Mutating a minibinder against a Pseudonocardia transcriptional activator domain protein

The target was a transcriptional activator domain protein from Pseudonocardia dioxanivorans, possibly just one domain of it.

Target sequence: MRSGCAEVTMASRPVPMTESDRNRPSLIRSKVTPPSLQESVVPRPRVAAVLRELIDDNPVVCVYATAGAGKTTAVLQALDDSPNSIAWLSVDETDAAPGRLLTYLQAALAQAGHDTSEAMSALRAGVPHPEVAGILADTIASLPVTVVLDNAERIASSPDALELVSRLGRYLDE

Starting sequence of the 64-residue minibinder: RDIARVVDLDKPPAVYELRDGELVLTDPGSGSTSKLKLVFIPDASDPNSKAVLRLVEQIEKDNQ

The two are predicted to dock like this:
Amino acid sequence: MRSGCAEVTMASRPVPMTESDRNRPSLIRSKVTPPSLQESVVPRPRVAAVLRELIDDNPVVCVYATAGAGKTTAVLQALDDSPNSIAWLSVDETDAAPGRLLTYLQAALAQAGHDTSEAMSALRAGVPHPEVAGILADTIASLPVTVVLDNAERIASSPDALELVSRLGRYLDE
Amino acid sequence: RDIARVVDLDKPPAVYELRDGELVLTDPGSGSTSKLKLVFIPDASDPNSKAVLRLVEQIEKDNQ
């Protein structure tokens, strides 16, 4: 049983989950998976180059454009050969709930390969949400990660959610 | 020191900084050494996108 079959199968495929991840409600995995570039999507290499330069040179970039697949595609193209990991969150209206937002921000970072267990332990322990966001911000401040909040306007109805997101940038250096 | 840029993709790409809630044309930054990057992609046709611009401005103010 243990000699070969299980180890090969287990080693090649599963996304690792921490023990705390197994103990919480099911996550919507598509919300934290960067979209794939479909063949039907028109490439925008000039725009992607501008975005890549801006993201390389600035800690915060807001891609402000009208609706359409163009801006998400342009960001994905800009990040294609970036050395940073990508922590992607496709925001929806349910993320206006602060605990849910923090859970998905943590999940996006975990999907990108980063250890967020301190922030998640604090959340589970009932630490106030702004303090949990502070722990998360401290955790990520020196990490080579690009955090993307797609459709970020979806939480605009919640000042509390907006405050939590603003705290992610609390320790941007230089 | 500016840490945030807003880019408008609906016209020839133009780069802005936020000043007191207004978008002001600027050059690309000289470069930050920050490894952490935050990218926001709001729908500009949604009036709520302006709350995202205020959020970006707040992040910049908090790092002054």
């Amino acid at each position: 049983m243990r000699s070969g079959c299980a180890e090969v199968t287990m080693a090649s495929r599963p996304v690792p989950m921490t023990e705390s991840d197994r103990n919480r409600p099911s996550l919507i995995r598509s919300k934290v998976t960067p979209p794939s570039l479909q063949e039907s999507v028109v490439p925008r290499p000039r725009v992607a180059a501008v975005l890549r330069e801006l993201i390389d040179d600035n800690p915060v970039v807001c891609v402000y454009a009208t609706a359409g697949a163009g801006k998400t595609t342009a960001v994905l193209q800009a990040l294609d050969d970036s050395p940073n990991s990508i922590a992607w969150l496709s925001v929806d209206e349910t993320d206006a709930a602060p605990g849910r937002l923090l859970t998905y921000l943590q999940a996006a970072l975990a999907q990108a390969g980063h250890d967020t267990s301190e922030a998640m332990s604090a959340l589970r322990a009932g630490v106030p949400h702004p303090e949990v966001a502070g722990i998360l911000a401290d955790t990520i401040a020196s990490l080579p990660v690009t955090v993307v909040l797609d459709n970020a306007e979806r939480i605009a109805s919640s000042p509390d959610a907006l405050e939590l997101v603003s705290r992610l940038g609390r320790y941007l250096d230089e | 020191r500016d840490i945030a840029r807003v880019v408008d993709l609906d016209k020839p790409p133009a780069v802005y900084e936020l000043r007191d809630g207004e978008l002001v044309l600027t050059d690309p930054g000289s470069g930050s050494t920050s490894k952490l990057k935050l990218v926001f992609i709001p729908d500009a046709s949604d009036p709520n996108s302006k709350a995202v611009l205020r959020l970006v401005e707040q992040i910049e103010k908090d790092n002054q």

Nothing here was measured at the bench: all structures and outcomes came from computational prediction.

The first mutant, V6F in the binder's first strand, left predicted binding about the same. Valine had rested against the target's C62 and Y64, whereas phenylalanine touched only C62. The larger side chain found no new partner, and the starting design remained the running best.

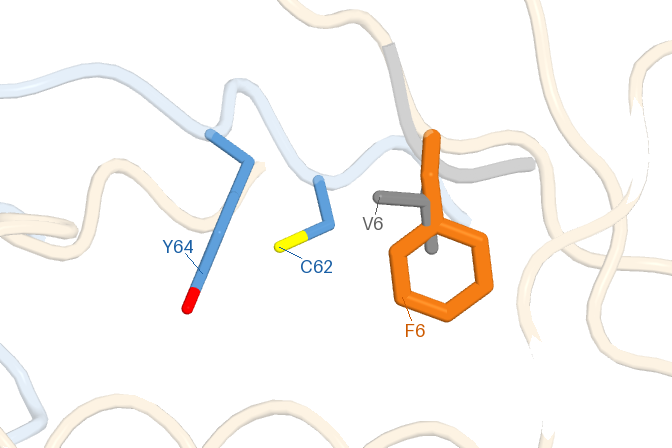
V6F beside target C62 and Y64, with the old side chain in gray, the new one in orange and target residues in blue. The close-ups each come from a single predicted structure, whose polar contacts are dashed; the text counts only contacts that most of the models share.

D10I, in the loop after that strand, also made little difference to the calculation and was not kept. Aspartate had contacted the target's A65 and T66 and hydrogen-bonded to T66, while isoleucine made no lasting contact. Those hydrogen bonds therefore seemed dispensable, perhaps because water could satisfy the same groups.

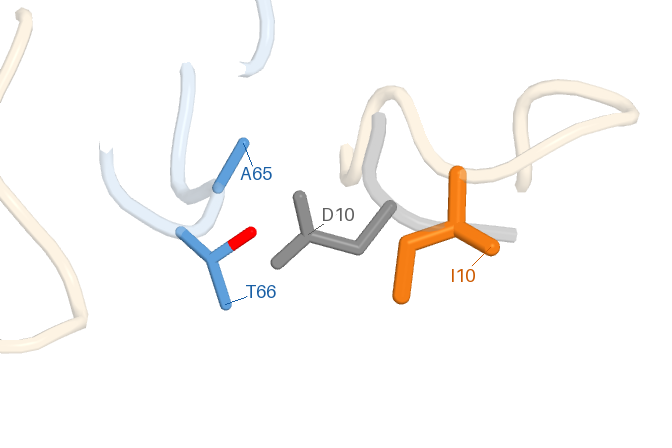
D10I with target residues A65 and T66.

I3L, near the binder's N-terminus, came out level with the running best and was set aside. Like isoleucine, leucine lay against target P59 and formed a backbone hydrogen bond with target V60. The site appeared indifferent to where the side chain branched.

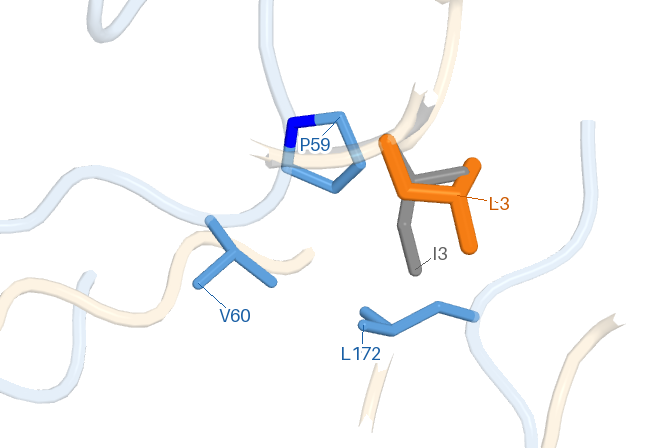
I3L near target P59, V60 and L172.

Combining V7L in the first strand with V15L in a loop gave no clear change in the prediction, so neither was retained. Binder residue 7 kept its backbone pairing with target C62 and Y64 but exchanged target V63 for L51. Both leucines touched target L54, as the valines had, suggesting that this nonpolar patch accepted either size.

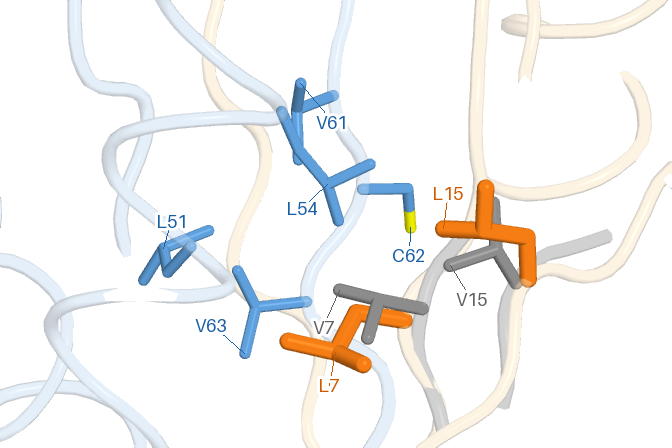
V7L and V15L among target L51, L54, V61, C62 and V63.

The mutant carrying F40K and N63E was strongly disfavored by the calculation and was discarded. F40, in the binder's fourth strand, had nestled among target V60, C62, L149 and V165, while N63, at the end of the binder's helix, had hydrogen-bonded to the backbone of target G169 and L172. The mutant could not be placed reliably on the target. Burying a charged lysine was a plausible cause, but neither mutation was tested alone.

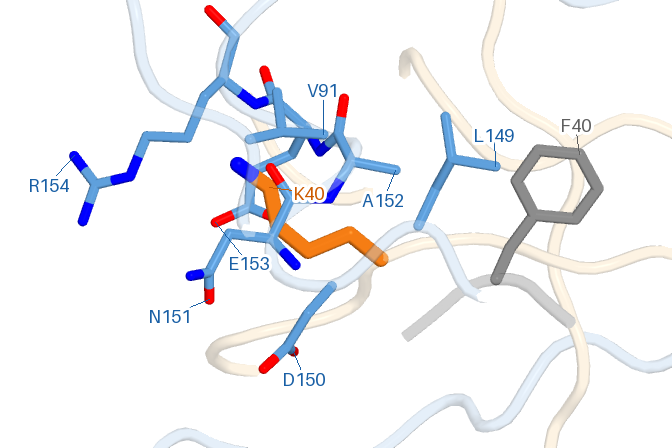
F40K laid onto the earlier design's pose, with target residues including L149, D150, N151 and A152.

With L36D, in the loop leading into the fourth strand, predicted binding was weaker, and leucine stayed. It had sat against target I140, A141 and L172, with a backbone hydrogen bond to L143. Aspartate instead lay by target I55 and T146 and made different backbone bonds. The loop had probably shifted because a carboxylate was poorly suited to leucine's nonpolar surroundings.

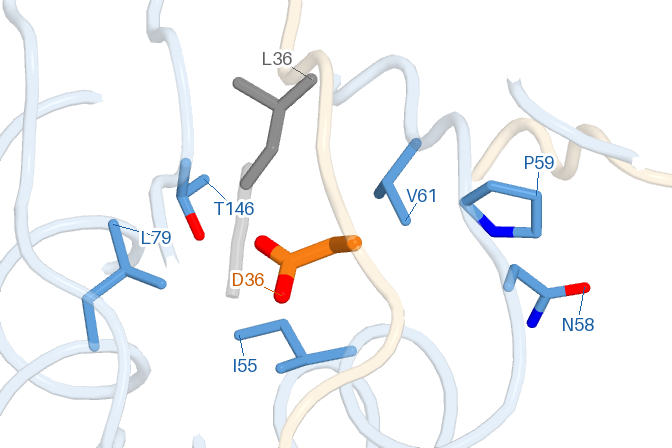
L36D with the old binder laid onto the new pose, showing target residues including I55, N58, P59 and T146.

D8F, in the first strand, fell far behind in the prediction and was dropped. Aspartate had only grazed target Y64, yet the mutant yielded no dependable model of the complex. The contacts did not explain so large an effect.

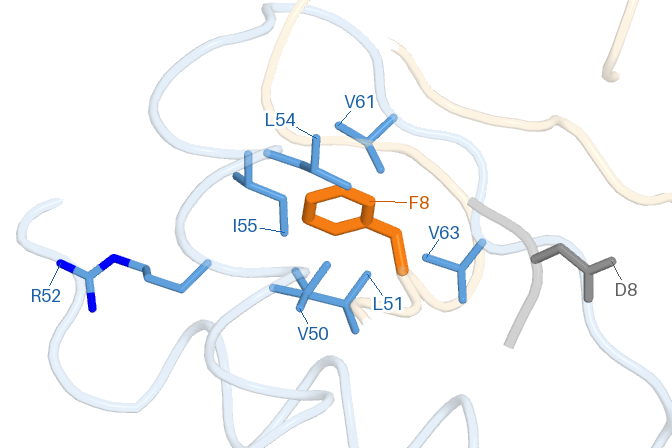
D8F laid onto the earlier design's pose, with target residues including V50, L51, L54 and V63.

P42V in the fourth strand, together with D46S in the following loop, came out ahead in the prediction and became the running best. Valine preserved proline's contacts with target C62 and Y64 and added backbone hydrogen bonds with target V63 and A65. Proline lacks an amide hydrogen, so replacing it can extend strand pairing. Serine still touched target E153, but no longer placed a negative charge beside it as aspartate had. Either change, or both, could have produced the gain.

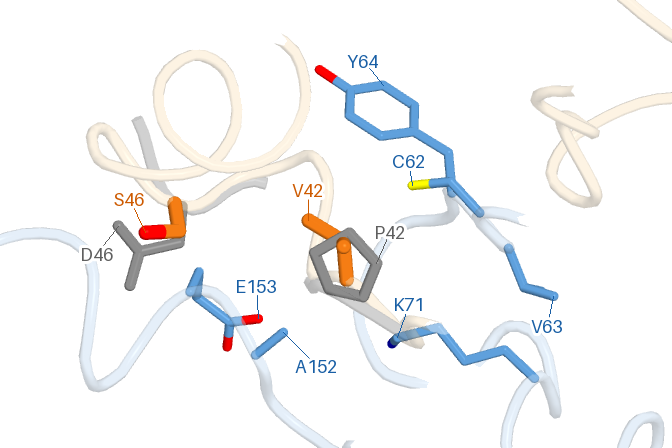
P42V and D46S with target residues including C62, V63, Y64 and E153.

On this new background, the calculation disfavored V7Y with D10V, and both were left behind. Tyrosine kept the backbone pairing and reached target V47 and V50 but lost V63, while valine at binder position 10 gave up the hydrogen bonds to target T66. Since D10I had lost those bonds harmlessly, the bulky tyrosine was a reasonable suspect, although the pair could not establish that.

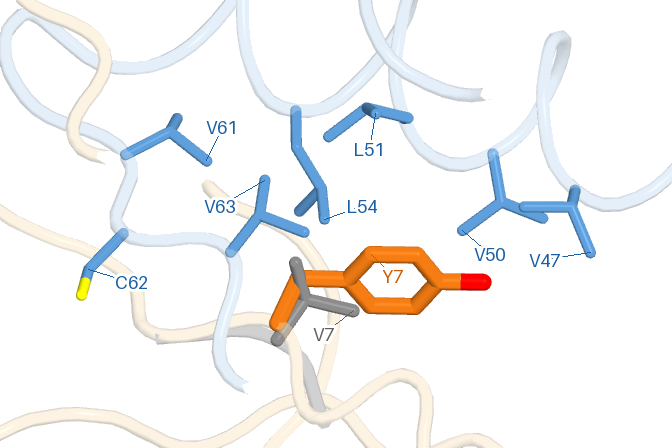
V7Y among target residues including V47, V50, L51, L54 and V63.

K50R, in the binder's helix, was neither favored nor disfavored and was not adopted. Neither lysine nor arginine engaged the target consistently, so the exchange preserved the charge without adding to the interface.

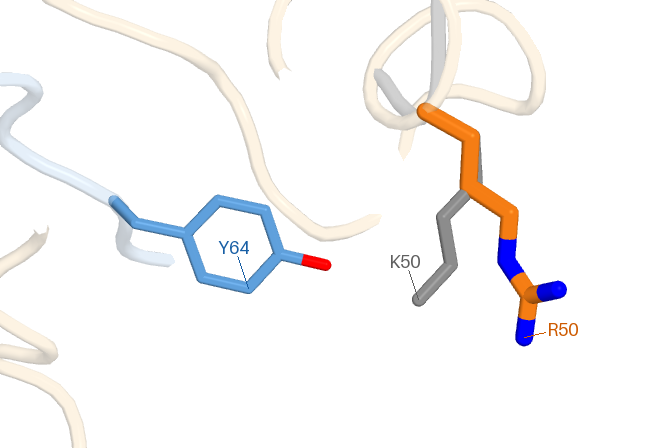
K50R shown with target Y64.

Farther along the helix, D62S left predicted binding essentially unchanged, and the running best stood. Aspartate had brushed target R170, whereas serine had no regular partner. Binder Q58 gained hydrogen bonds to target E163 and S166, with no evident net benefit.

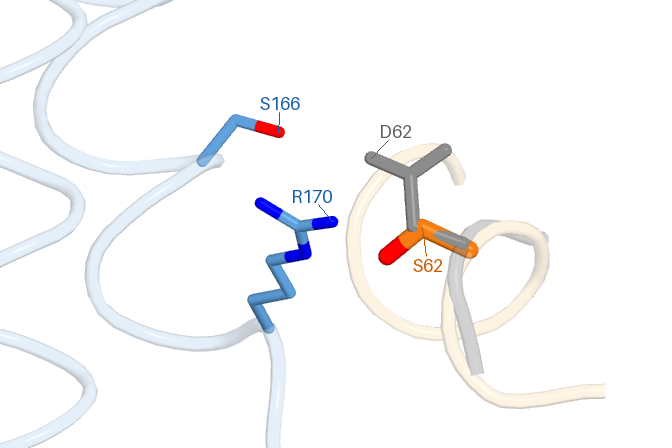
D62S near target S166 and R170.

L38Y, in the fourth strand, tied with the running best in the prediction and was not carried forward. Tyrosine retained leucine's backbone bonds with target P59 and V61 and its contacts with V147 and L172. It also reached target L168 and G169, hydrogen-bonding to the L168 backbone. There seemed to be room for a ring, though filling it brought no advantage.

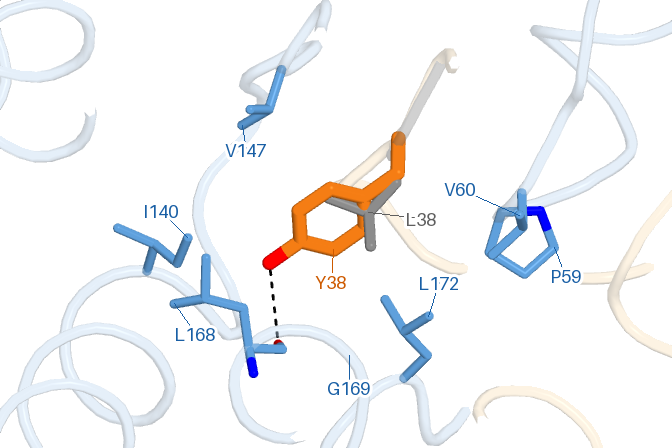
L38Y among target residues including V147, L168, G169 and L172.

Pairing T33K with F40M had little effect on the calculation, and neither was kept. In the binder's loop, threonine had made no persistent contact, and lysine only skimmed target E174. Methionine maintained the backbone pairing and the contacts with target L149 and A152, but lost V60, C62 and V165. Considered alongside the F40K mutant, this suggested that nonpolar character mattered more here than an aromatic ring.

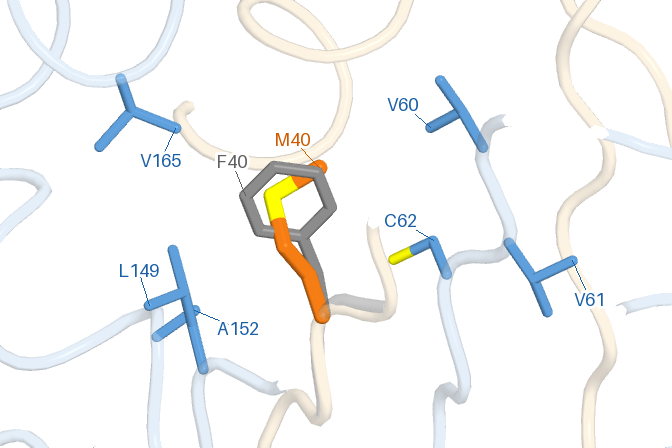
F40M with target V60, V61, C62, L149, A152 and V165.

Predicted binding was stronger with the loop mutation P13D, which joined the running best. Proline had lightly touched target V47 and V50, and aspartate had no stable contact. Elsewhere, binder S49 gained a backbone hydrogen bond to target Y64 and binder Q58 met target S166, while some nonpolar contacts disappeared. A change in loop shape or charge may have helped, but the contacts offered no direct explanation.

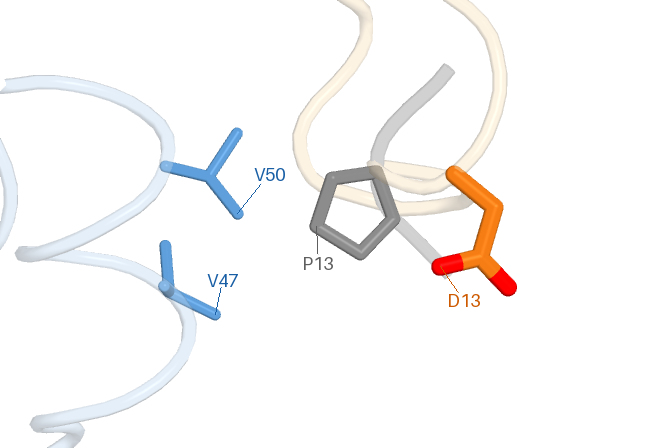
P13D shown with target V47 and V50.

R5L, in the first strand, came out behind in the prediction, so arginine was retained. Leucine kept the backbone bonds with target V60 and C62 and the contact with N58, but no longer reached L54. Nearby, binder V7 lost target V63 and binder L9 lost target V47, although other contacts formed. Arginine's length or charge may have helped seat this strand.

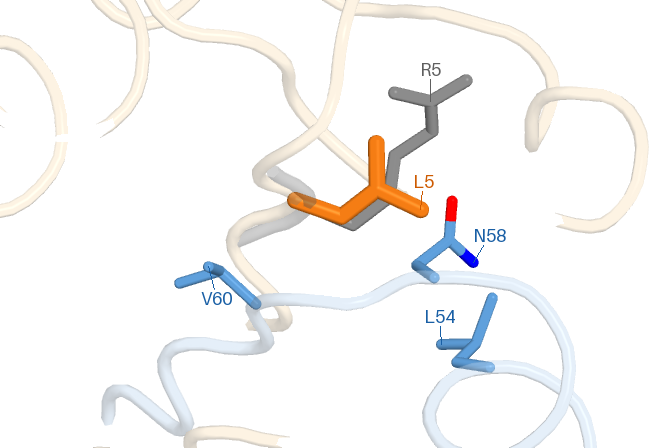
R5L beside target L54, N58 and V60.

The loop mutation P28R was favored by the calculation, and this mutant became the running best. Proline's backbone had hydrogen-bonded to target N58, whereas arginine made no sustained contact, so the interface did not account for the gain. Greater loop freedom or longer-range attraction to acidic target residues were possibilities only.

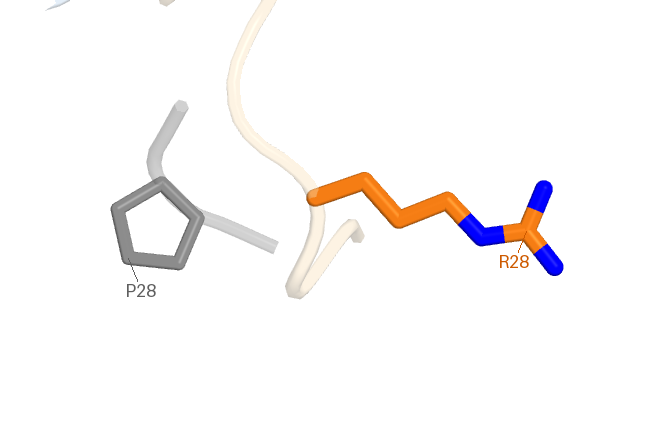
P28R with the old binder laid onto the new pose and no target residue close enough to be drawn.

L38K made predicted binding much weaker and was rejected. Lysine still paired through its backbone with target P59 and V61 and touched V60, but left V147 for G169 and L172. Binder I3 also lost its hold on target P59 and V60. Because both leucine and tyrosine had been tolerated, the likely problem was charge in a nonpolar site rather than size.

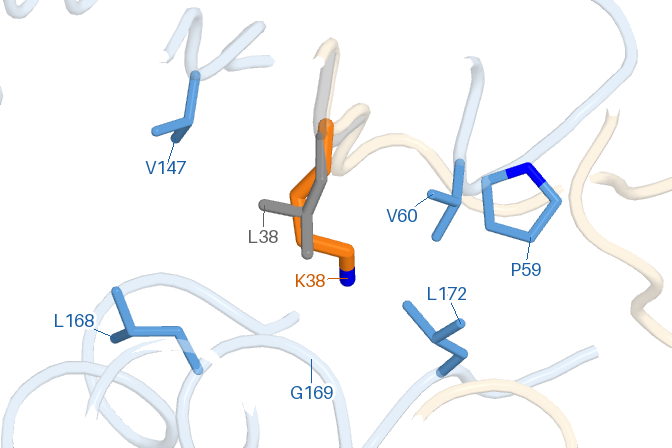
L38K among target P59, V60, V147, L168, G169 and L172.

V42M finished about even with the running best in the prediction, and valine stayed. Methionine kept the backbone bonds with target V63 and A65 and the contact with Y64, and also touched C62. This fitted the idea that a backbone able to pair mattered more at this position than side-chain length.

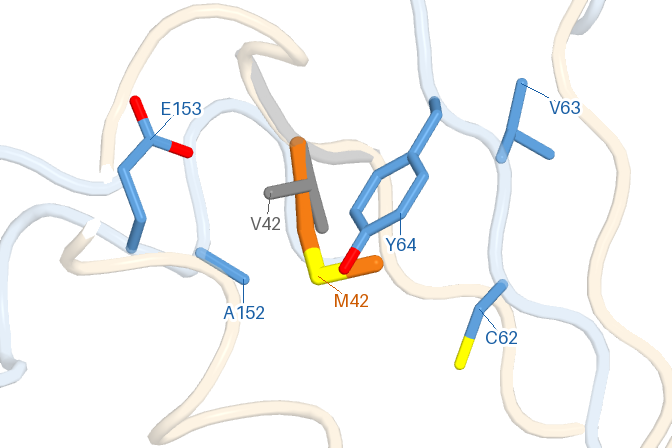
V42M with target C62, V63, Y64, A152 and E153.

The overall best design carried P13D, P28R, P42V and D46S. It came out far ahead of the start in the prediction, and its interface was modelled with confidence.

Final sequence: RDIARVVDLDKPDAVYELRDGELVLTDRGSGSTSKLKLVFIVDASSPNSKAVLRLVEQIEKDNQ

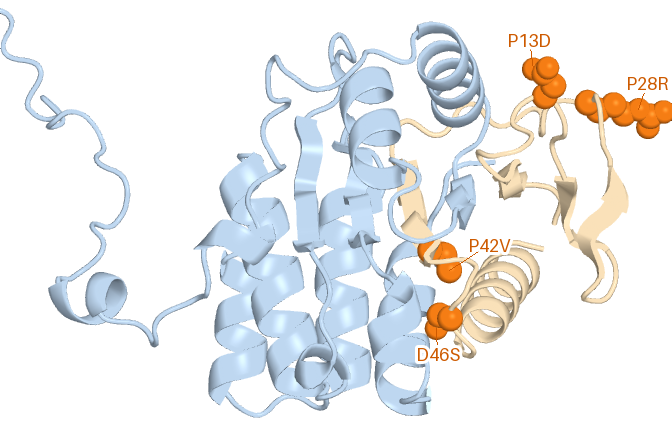
The whole final complex, with the target in pale blue, the binder in pale orange and side chains that differ from the start as orange spheres.

Taken together, the predictions favored a binder that paired its backbone with the target's strands. Binder residues 3 to 9 ran along target V60 to Y64, and binder residues 37 to 42 lay between target segments P59 to A65 and V145 to A152. The binder's helix added nonpolar contacts through V52, L55 and I59, which were never varied. At binder position 42, valine or methionine allowed pairing that proline did not, and valine was favored together with an uncharged serine at position 46, beside target E153.

The calculation preferred uncharged, largely nonpolar side chains in the heart of the interface: leucine at binder position 36, leucine or tyrosine at 38, and phenylalanine or methionine at 40. In the first strand it favored keeping R5 and D8, with valine or leucine at 7, and in the loops it preferred D13 and R28 to proline for reasons that remained unclear. The changes to avoid, by these predictions, were charges at binder positions 36, 38 and probably 40, along with R5L, D8F and the combination of V7Y with D10V. Larger side chains that merely touched more of the target earned no predicted gain.